Q: How does a nanobody grip a largely helical surface where greasy side chains lie among acids and bases? The target is a DUF86 domain-containing protein from Planctomycetota.

Target sequence: MPRSEAQRLQDMRDACERIAGFLAGMDVDAFRADQRTIRAVLYDLVVLGEAAKGISPETRARFPHVPWKAVAGMKDVATHQYHGIMLELVWETVTVRVPELLRALT

Starting nanobody: QVQLQESGGGLVQAGGSLRLSCAASGSISSIEIMGWYRQAPGKEREFVAGISRGGRTYYADSVKGRFTISRDNDTVYLQMNSLKPEDTAVYYCAASDNFYALFYGLDAYWGQGTQVTVSS

Backbone model:
């Protein structure tokens, strides 16, 4: 049975909450030095992106403050070779954009 | 369909400045981010700077403090100060309706490029 949209929305909320838990008490310098945490948040960015890609336009319209295209693209942060700004972008995503996403999904 | 047209390239001595422009036209209402890439001979295209629909700016480490990206309506500018010979490249304007894809050159519309040459 395919996952329902309600289940995909819950997967997104759960991933946002896990990311927040991974980052608790951490600043950017601690994050840069913590390869385990970096990999954990990158995996949940994939979860977010894949779940968002499965959400229909009709359901997306119910959450107008969610930037659906950008959320669906979060997986690219985790799955492509990174140069230059990669960790800075990841840090902004997980500390600013992911909490905003969780609020928009609740 | 989006069309991007760059201008402002040229030859400049090291320490000089140039200002690049990129005018966007076509189906631009969905564009979430615009920016600049560059490609030096024999190298891969690399991200230089980006500006989101909301006005946030992003820079590669190699250009921070020297380059400034800005937007006025459908035109994006790259002010390049303190230019070095290493900045010599073809500069490409890029745009995407996918915010993250632009940083990795995915799902982007591209301009034809404008040459920037910095002599020592």

A: It has to cover nonpolar surface without stranding polar groups away from water. All structures and binding effects here are predicted, not measured.

Q: With the starting nanobody as the working design, is Phe99Arg/Leu106Val likely to harm binding?

A: Yes, it is predicted to be very harmful. In the binder's CDR3 loop, Phe99 rests against target Leu89 and Arg97, while Leu106 only grazes target Asp76. The mutant has no reliable pose. Putting arginine beside another arginine may cause repulsion, though the two changes aren't separated.

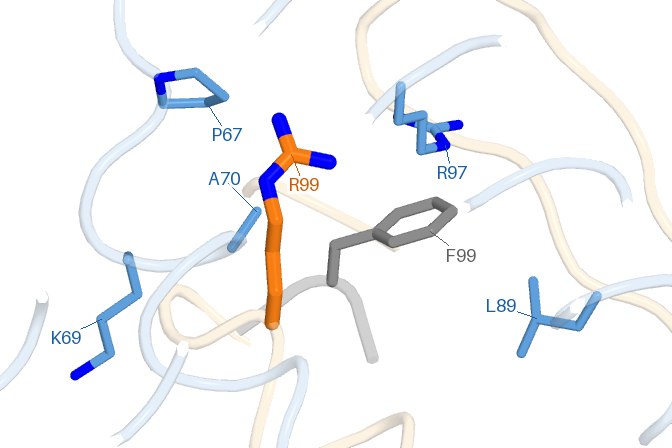
Phe99Arg overlaid on the earlier pose near target Leu89 and Arg97, with the old side chain gray, the new one orange and target residues blue. Only one of the repeated predictions is pictured each time, with dashes for its possible hydrogen bonds; only those that persist from model to model count as bonds in the text.

Q: Is Phe103Tyr/Tyr104Arg a gain-of-affinity change?

A: No, predicted affinity falls. In CDR3, Phe103 lies against target Ile85 and Leu89, and Tyr104 against target Val77 and His80. The mutant can't be placed with confidence, but an added hydroxyl and charge may suit these mostly nonpolar neighbours poorly.

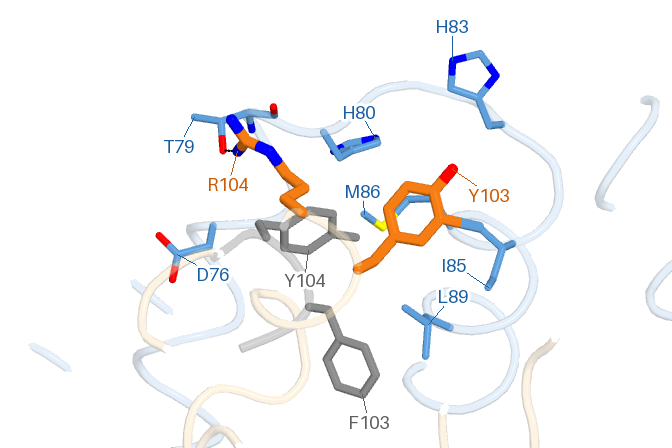
Phe103Tyr/Tyr104Arg with target Asp76, His80, Ile85 and Leu89.

Q: Does Phe99Val give the target a stronger partner than the working design?

A: No, a weaker one is expected. Its new contacts are uncertain, but short, branched valine probably can't span target Leu89 and Arg97 as the ring does.

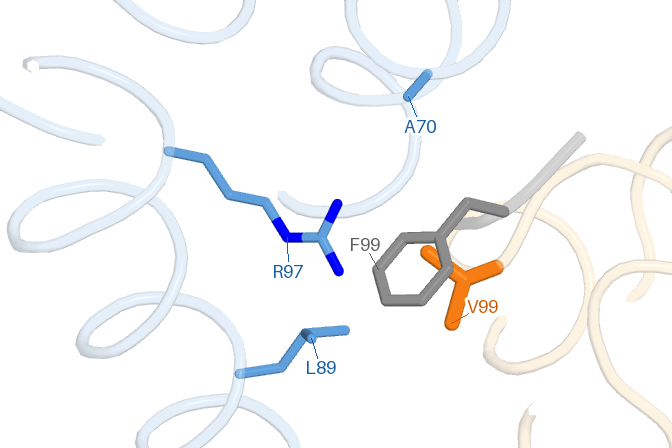
Phe99Val with target Ala70, Leu89 and Arg97.

Q: Suppose someone swaps in Tyr58Lys/Tyr100His. Is that an upgrade?

A: No, a large predicted downgrade. Binder Tyr58, in CDR2, hydrogen-bonds to target Glu92. Binder Tyr100, in CDR3, nestles among target Ala70, Gly73, Met74, Val77, Leu89 and Thr93, and hydrogen-bonds to that threonine. No dependable pose emerges; smaller, more polar histidine may fill this pocket badly, and the lysine may also contribute.

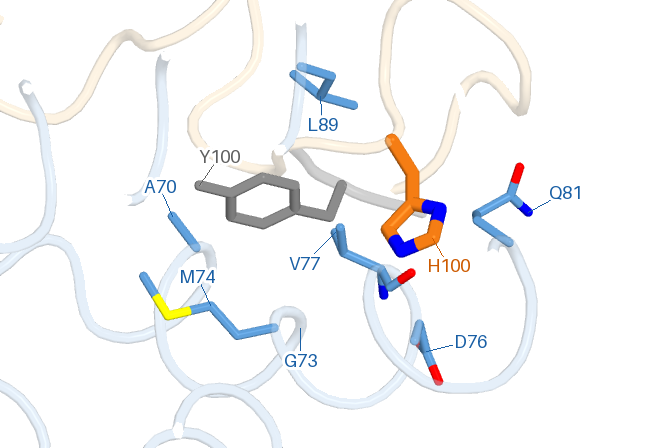
Tyr100His with target Gly73, Met74, Val77 and Leu89.

Q: Is Asp97Arg/Tyr100His likely to be harmful?

A: Yes, likely very harmful. Besides disturbing the same pocket, it reverses the charge of binder Asp97, which forms a salt bridge from CDR3 to target Lys69. Repulsion is plausible, although the mutant's geometry is unresolved.

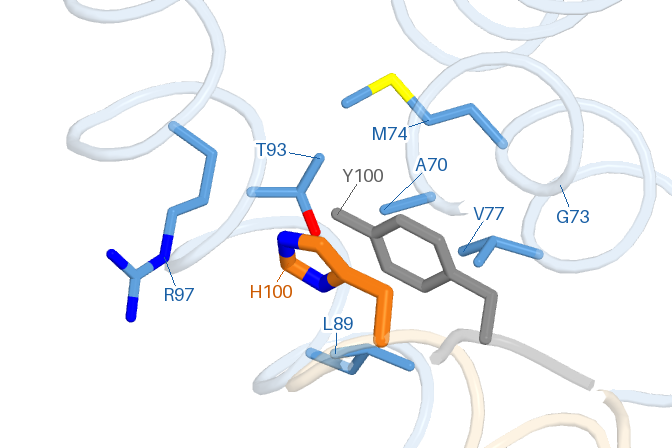
Tyr100His with target Ala70, Met74 and Thr93.

Q: Does Tyr58Pro/Asp97Tyr gain affinity?

A: No, computed affinity drops sharply, with no trustworthy pose. The binder gives up the groups that bond to target Glu92 and Lys69, and proline may also distort its backbone.

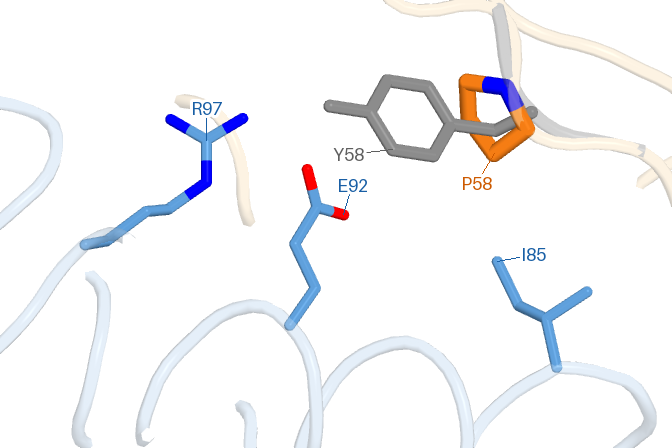
Tyr58Pro overlaid on the earlier pose, with target Ile85, Glu92 and Arg97.

Q: Would Tyr58Gln/Phe103Leu make a stronger partner?

A: No, a far weaker one in the predictions. It removes the rings lying against target Glu92, Ile85 and Leu89. Where the replacements settle is unclear, but retaining polarity at one position and greasiness at the other seems insufficient.

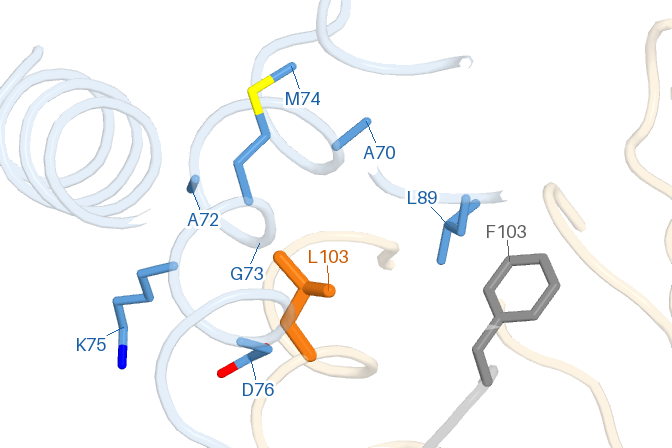
Phe103Leu overlaid on the earlier pose, with target Gly73, Met74 and Leu89.

Q: Would swapping in Arg56Tyr/Tyr100Leu be an upgrade?

A: No, a predicted downgrade. Binder Arg56, in CDR2, makes a salt bridge to target Glu92 that tyrosine cannot reproduce. Leucine is greasy enough for the pocket but has no hydroxyl for target Thr93. Either loss could matter, and the pose is uncertain.

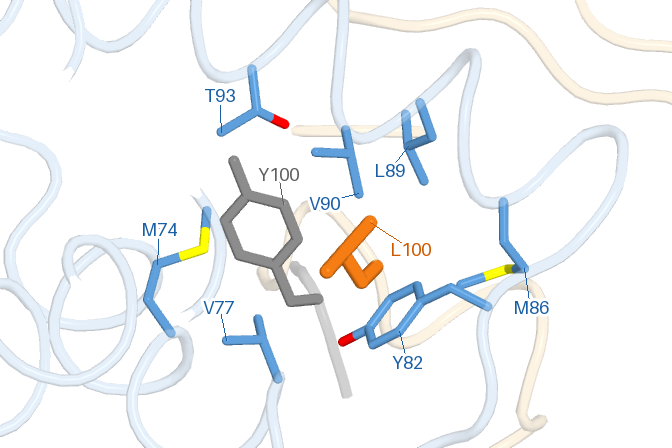
Tyr100Leu with target Met74, Val77, Leu89 and Thr93.

Q: Is Asp97Ala/Tyr100Asn likely to hurt binding?

A: Yes, it is expected to hurt badly. Alanine cannot pair with target Lys69, and small, polar asparagine probably leaves the pocket underfilled, though there is no firm pose to inspect. The working design is still the starting nanobody.

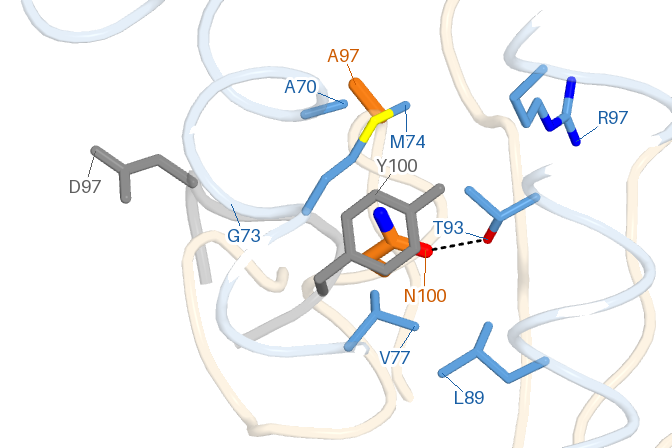
Asp97Ala/Tyr100Asn with target Ala70, Met74, Val77 and Thr93.

Q: Is Tyr104Ile a gain-of-affinity change?

A: Yes, predicted affinity improves, and this becomes the working design. Tyrosine touches target Val77 and His80, whereas isoleucine touches target Asp76 and His80. The compact side chain may fit more comfortably, but that exchange of contacts doesn't itself explain the gain.

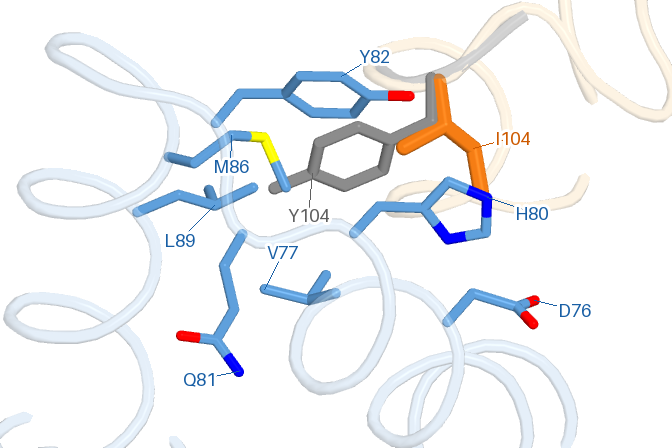
Tyr104Ile with target Asp76, Val77 and His80.

Q: Does Tyr100Phe give the target a stronger partner than this working design?

A: No, a much weaker one is predicted, without a reliable pose. Only the hydroxyl is removed, which suggests that its hydrogen bond to target Thr93 matters. That may not be the whole story, since the earlier leucine mutant also lacks it and suffers less, albeit in a different background.

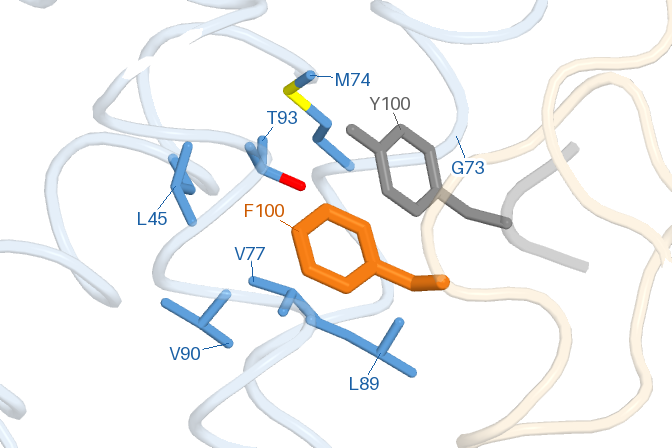
Tyr100Phe with target Met74, Val77, Leu89 and Thr93.

Q: Suppose Tyr58Phe/Asp97Tyr goes in. An upgrade?

A: No, a steep computed downgrade. In the working design, Tyr58 hydrogen-bonds to target Glu92 and Arg97, and binder Asp97 pairs with target Lys69. The mutant's placement is doubtful, but rings apparently cannot make up for losing both the hydroxyl and the charge.

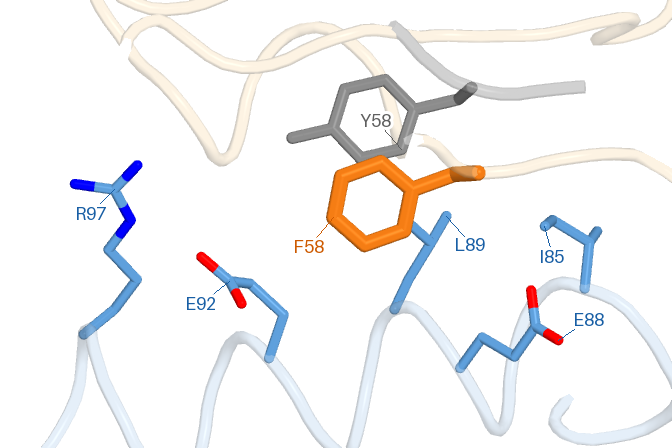
Tyr58Phe with target Ile85, Glu92 and Arg97.

Q: Is Asp97Glu/Leu102Phe likely to be harmful?

A: No, likely beneficial, and both changes are kept. Glutamate preserves the salt bridge to target Lys69, while binder position 102, in CDR3, has no lasting target contact before or after. Longer reach or a better-supported loop might help, but the contacts don't settle which change is responsible.

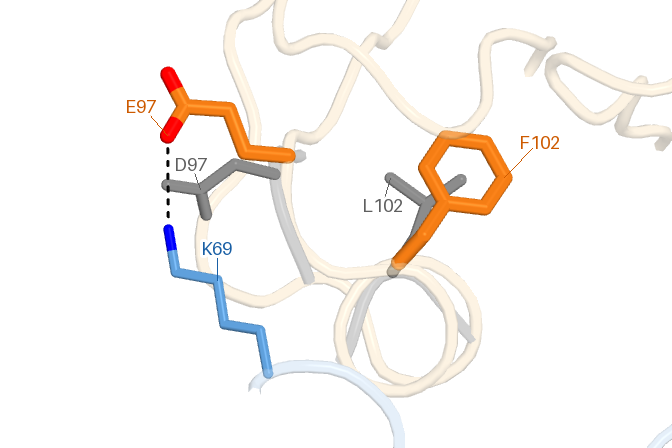
Asp97Glu/Leu102Phe with target Lys69.

Q: Does Asn98Glu/Leu106Arg gain affinity?

A: Yes, modelled affinity rises, and both CDR3 changes join the working design. Binder Leu106 has no steady partner, whereas Arg106 forms a salt bridge with target Asp76. Binder Glu98 leans on target Lys69 as the asparagine does, now with a complementary charge. Either charge match could contribute.

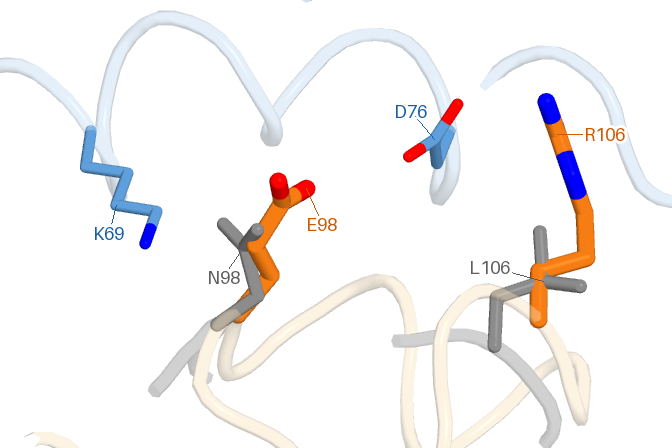
Asn98Glu/Leu106Arg with target Lys69 and Asp76.

Q: Would Gly54Ala make a stronger partner?

A: No, a roughly equivalent one is predicted, so it isn't kept. Neither residue at this CDR2 position steadily touches the target, so the extra methyl presumably has nothing to grip.

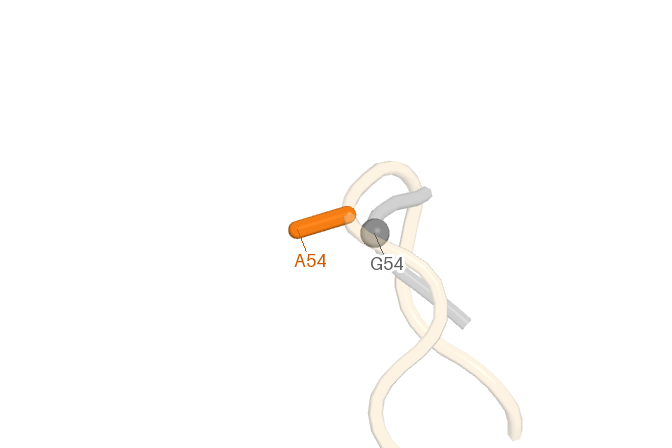
Gly54Ala, with no target residue close enough to draw.

Q: Would swapping in Arg56Tyr/Tyr100Ser be an upgrade?

A: No, a large predicted downgrade. Binder Tyr56 touches target Glu92 and Val96 but lacks the salt bridge. Binder Ser100 hydrogen-bonds to the backbone of target Gly73, giving up the pocket packing and the bond to target Thr93.

The pose also shifts. Binder Glu32 gains a salt bridge to target Arg97, and binder Ser52 a hydrogen bond to target Glu92, while binder Asp61 escapes the like charge of target Glu88. However, binder Arg53 approaches target Arg97, binder Lys64 loses its bridge to target Glu88, and binder Tyr58 stops packing against target Glu92. The new polar contacts seem unable to repay these losses.

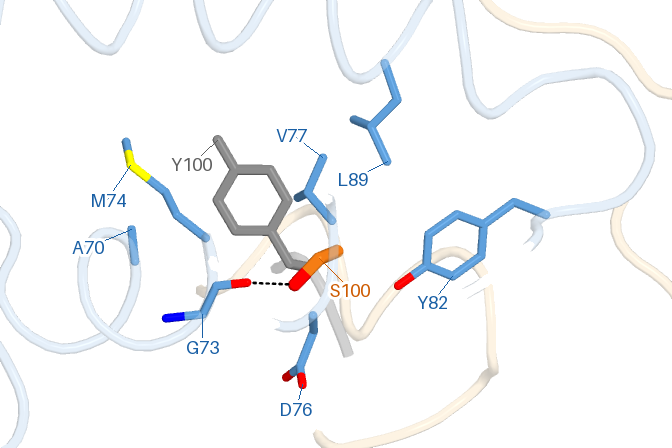
Tyr100Ser with target Gly73, Met74, Val77 and Leu89.

Q: Is Arg53Ser/Gly54Ala likely to harm binding?

A: No, likely neutral, and the working design stays. Neither CDR2 position holds a target contact before or after.

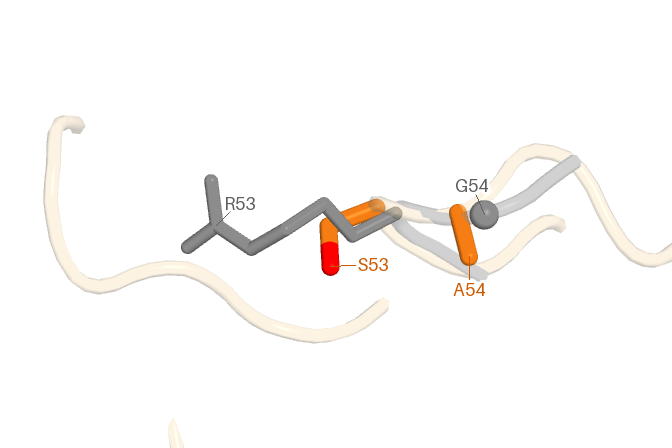
Arg53Ser/Gly54Ala, with no target residue near enough to show.

Q: Is Ile28Thr a gain-of-affinity change?

A: No, predicted affinity is about unchanged, so it is left out. This CDR1 position makes no stable target contact either way. A salt bridge appears elsewhere, between binder Glu98 and target Lys69, without evident benefit.

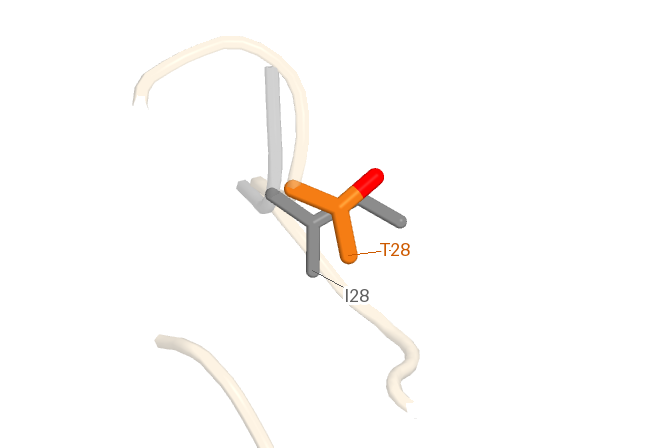
Ile28Thr, with no target residue within drawing range.

Q: Which design is best overall?

A: The one carrying Asp97Glu/Asn98Glu/Leu102Phe/Tyr104Ile/Leu106Arg. It is predicted to bind far better than the starting nanobody, with moderate confidence in its modelled interface.

Its sequence: QVQLQESGGGLVQAGGSLRLSCAASGSISSIEIMGWYRQAPGKEREFVAGISRGGRTYYADSVKGRFTISRDNDTVYLQMNSLKPEDTAVYYCAASEEFYAFFIGRDAYWGQGTQVTVSS

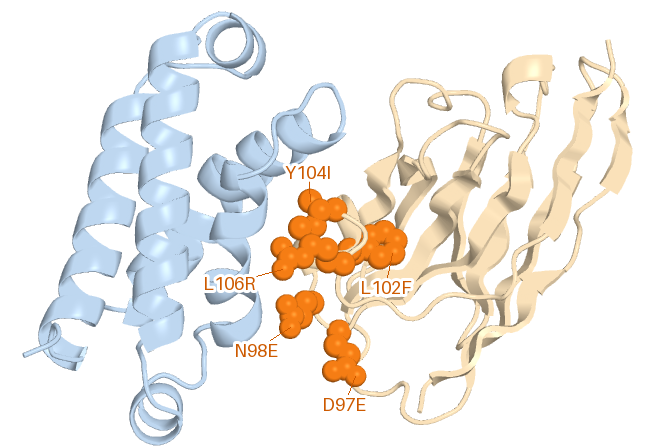
The whole final complex, with the target pale blue, the binder pale orange and side chains that differ from the start as orange spheres.

Q: What does this target want from a binder?

A: The predictions favor an aromatic core ringed by matching charges. Binder Tyr100 fills the pocket and offers its hydroxyl to target Thr93, while binder Phe99 and Phe103 cover target Leu89. At binder position 104, isoleucine is preferred to tyrosine.

Around that core, the favored design sets acids at 97 and 98 beside target Lys69, Arg106 against target Asp76, Arg56 and Tyr58 against target Glu92, and framework Lys64 against target Glu88. Single changes support the preferences at binder positions 99, 100 and 104; the rest depend on paired changes or modelled contacts alone.

The predictions argue against shrinking the core rings, removing the hydroxyl of binder Tyr100, or stripping away the partners of target Lys69 and Glu92. The changes at binder positions 28, 53 and 54, which lack steady target contact, offer no expected gain.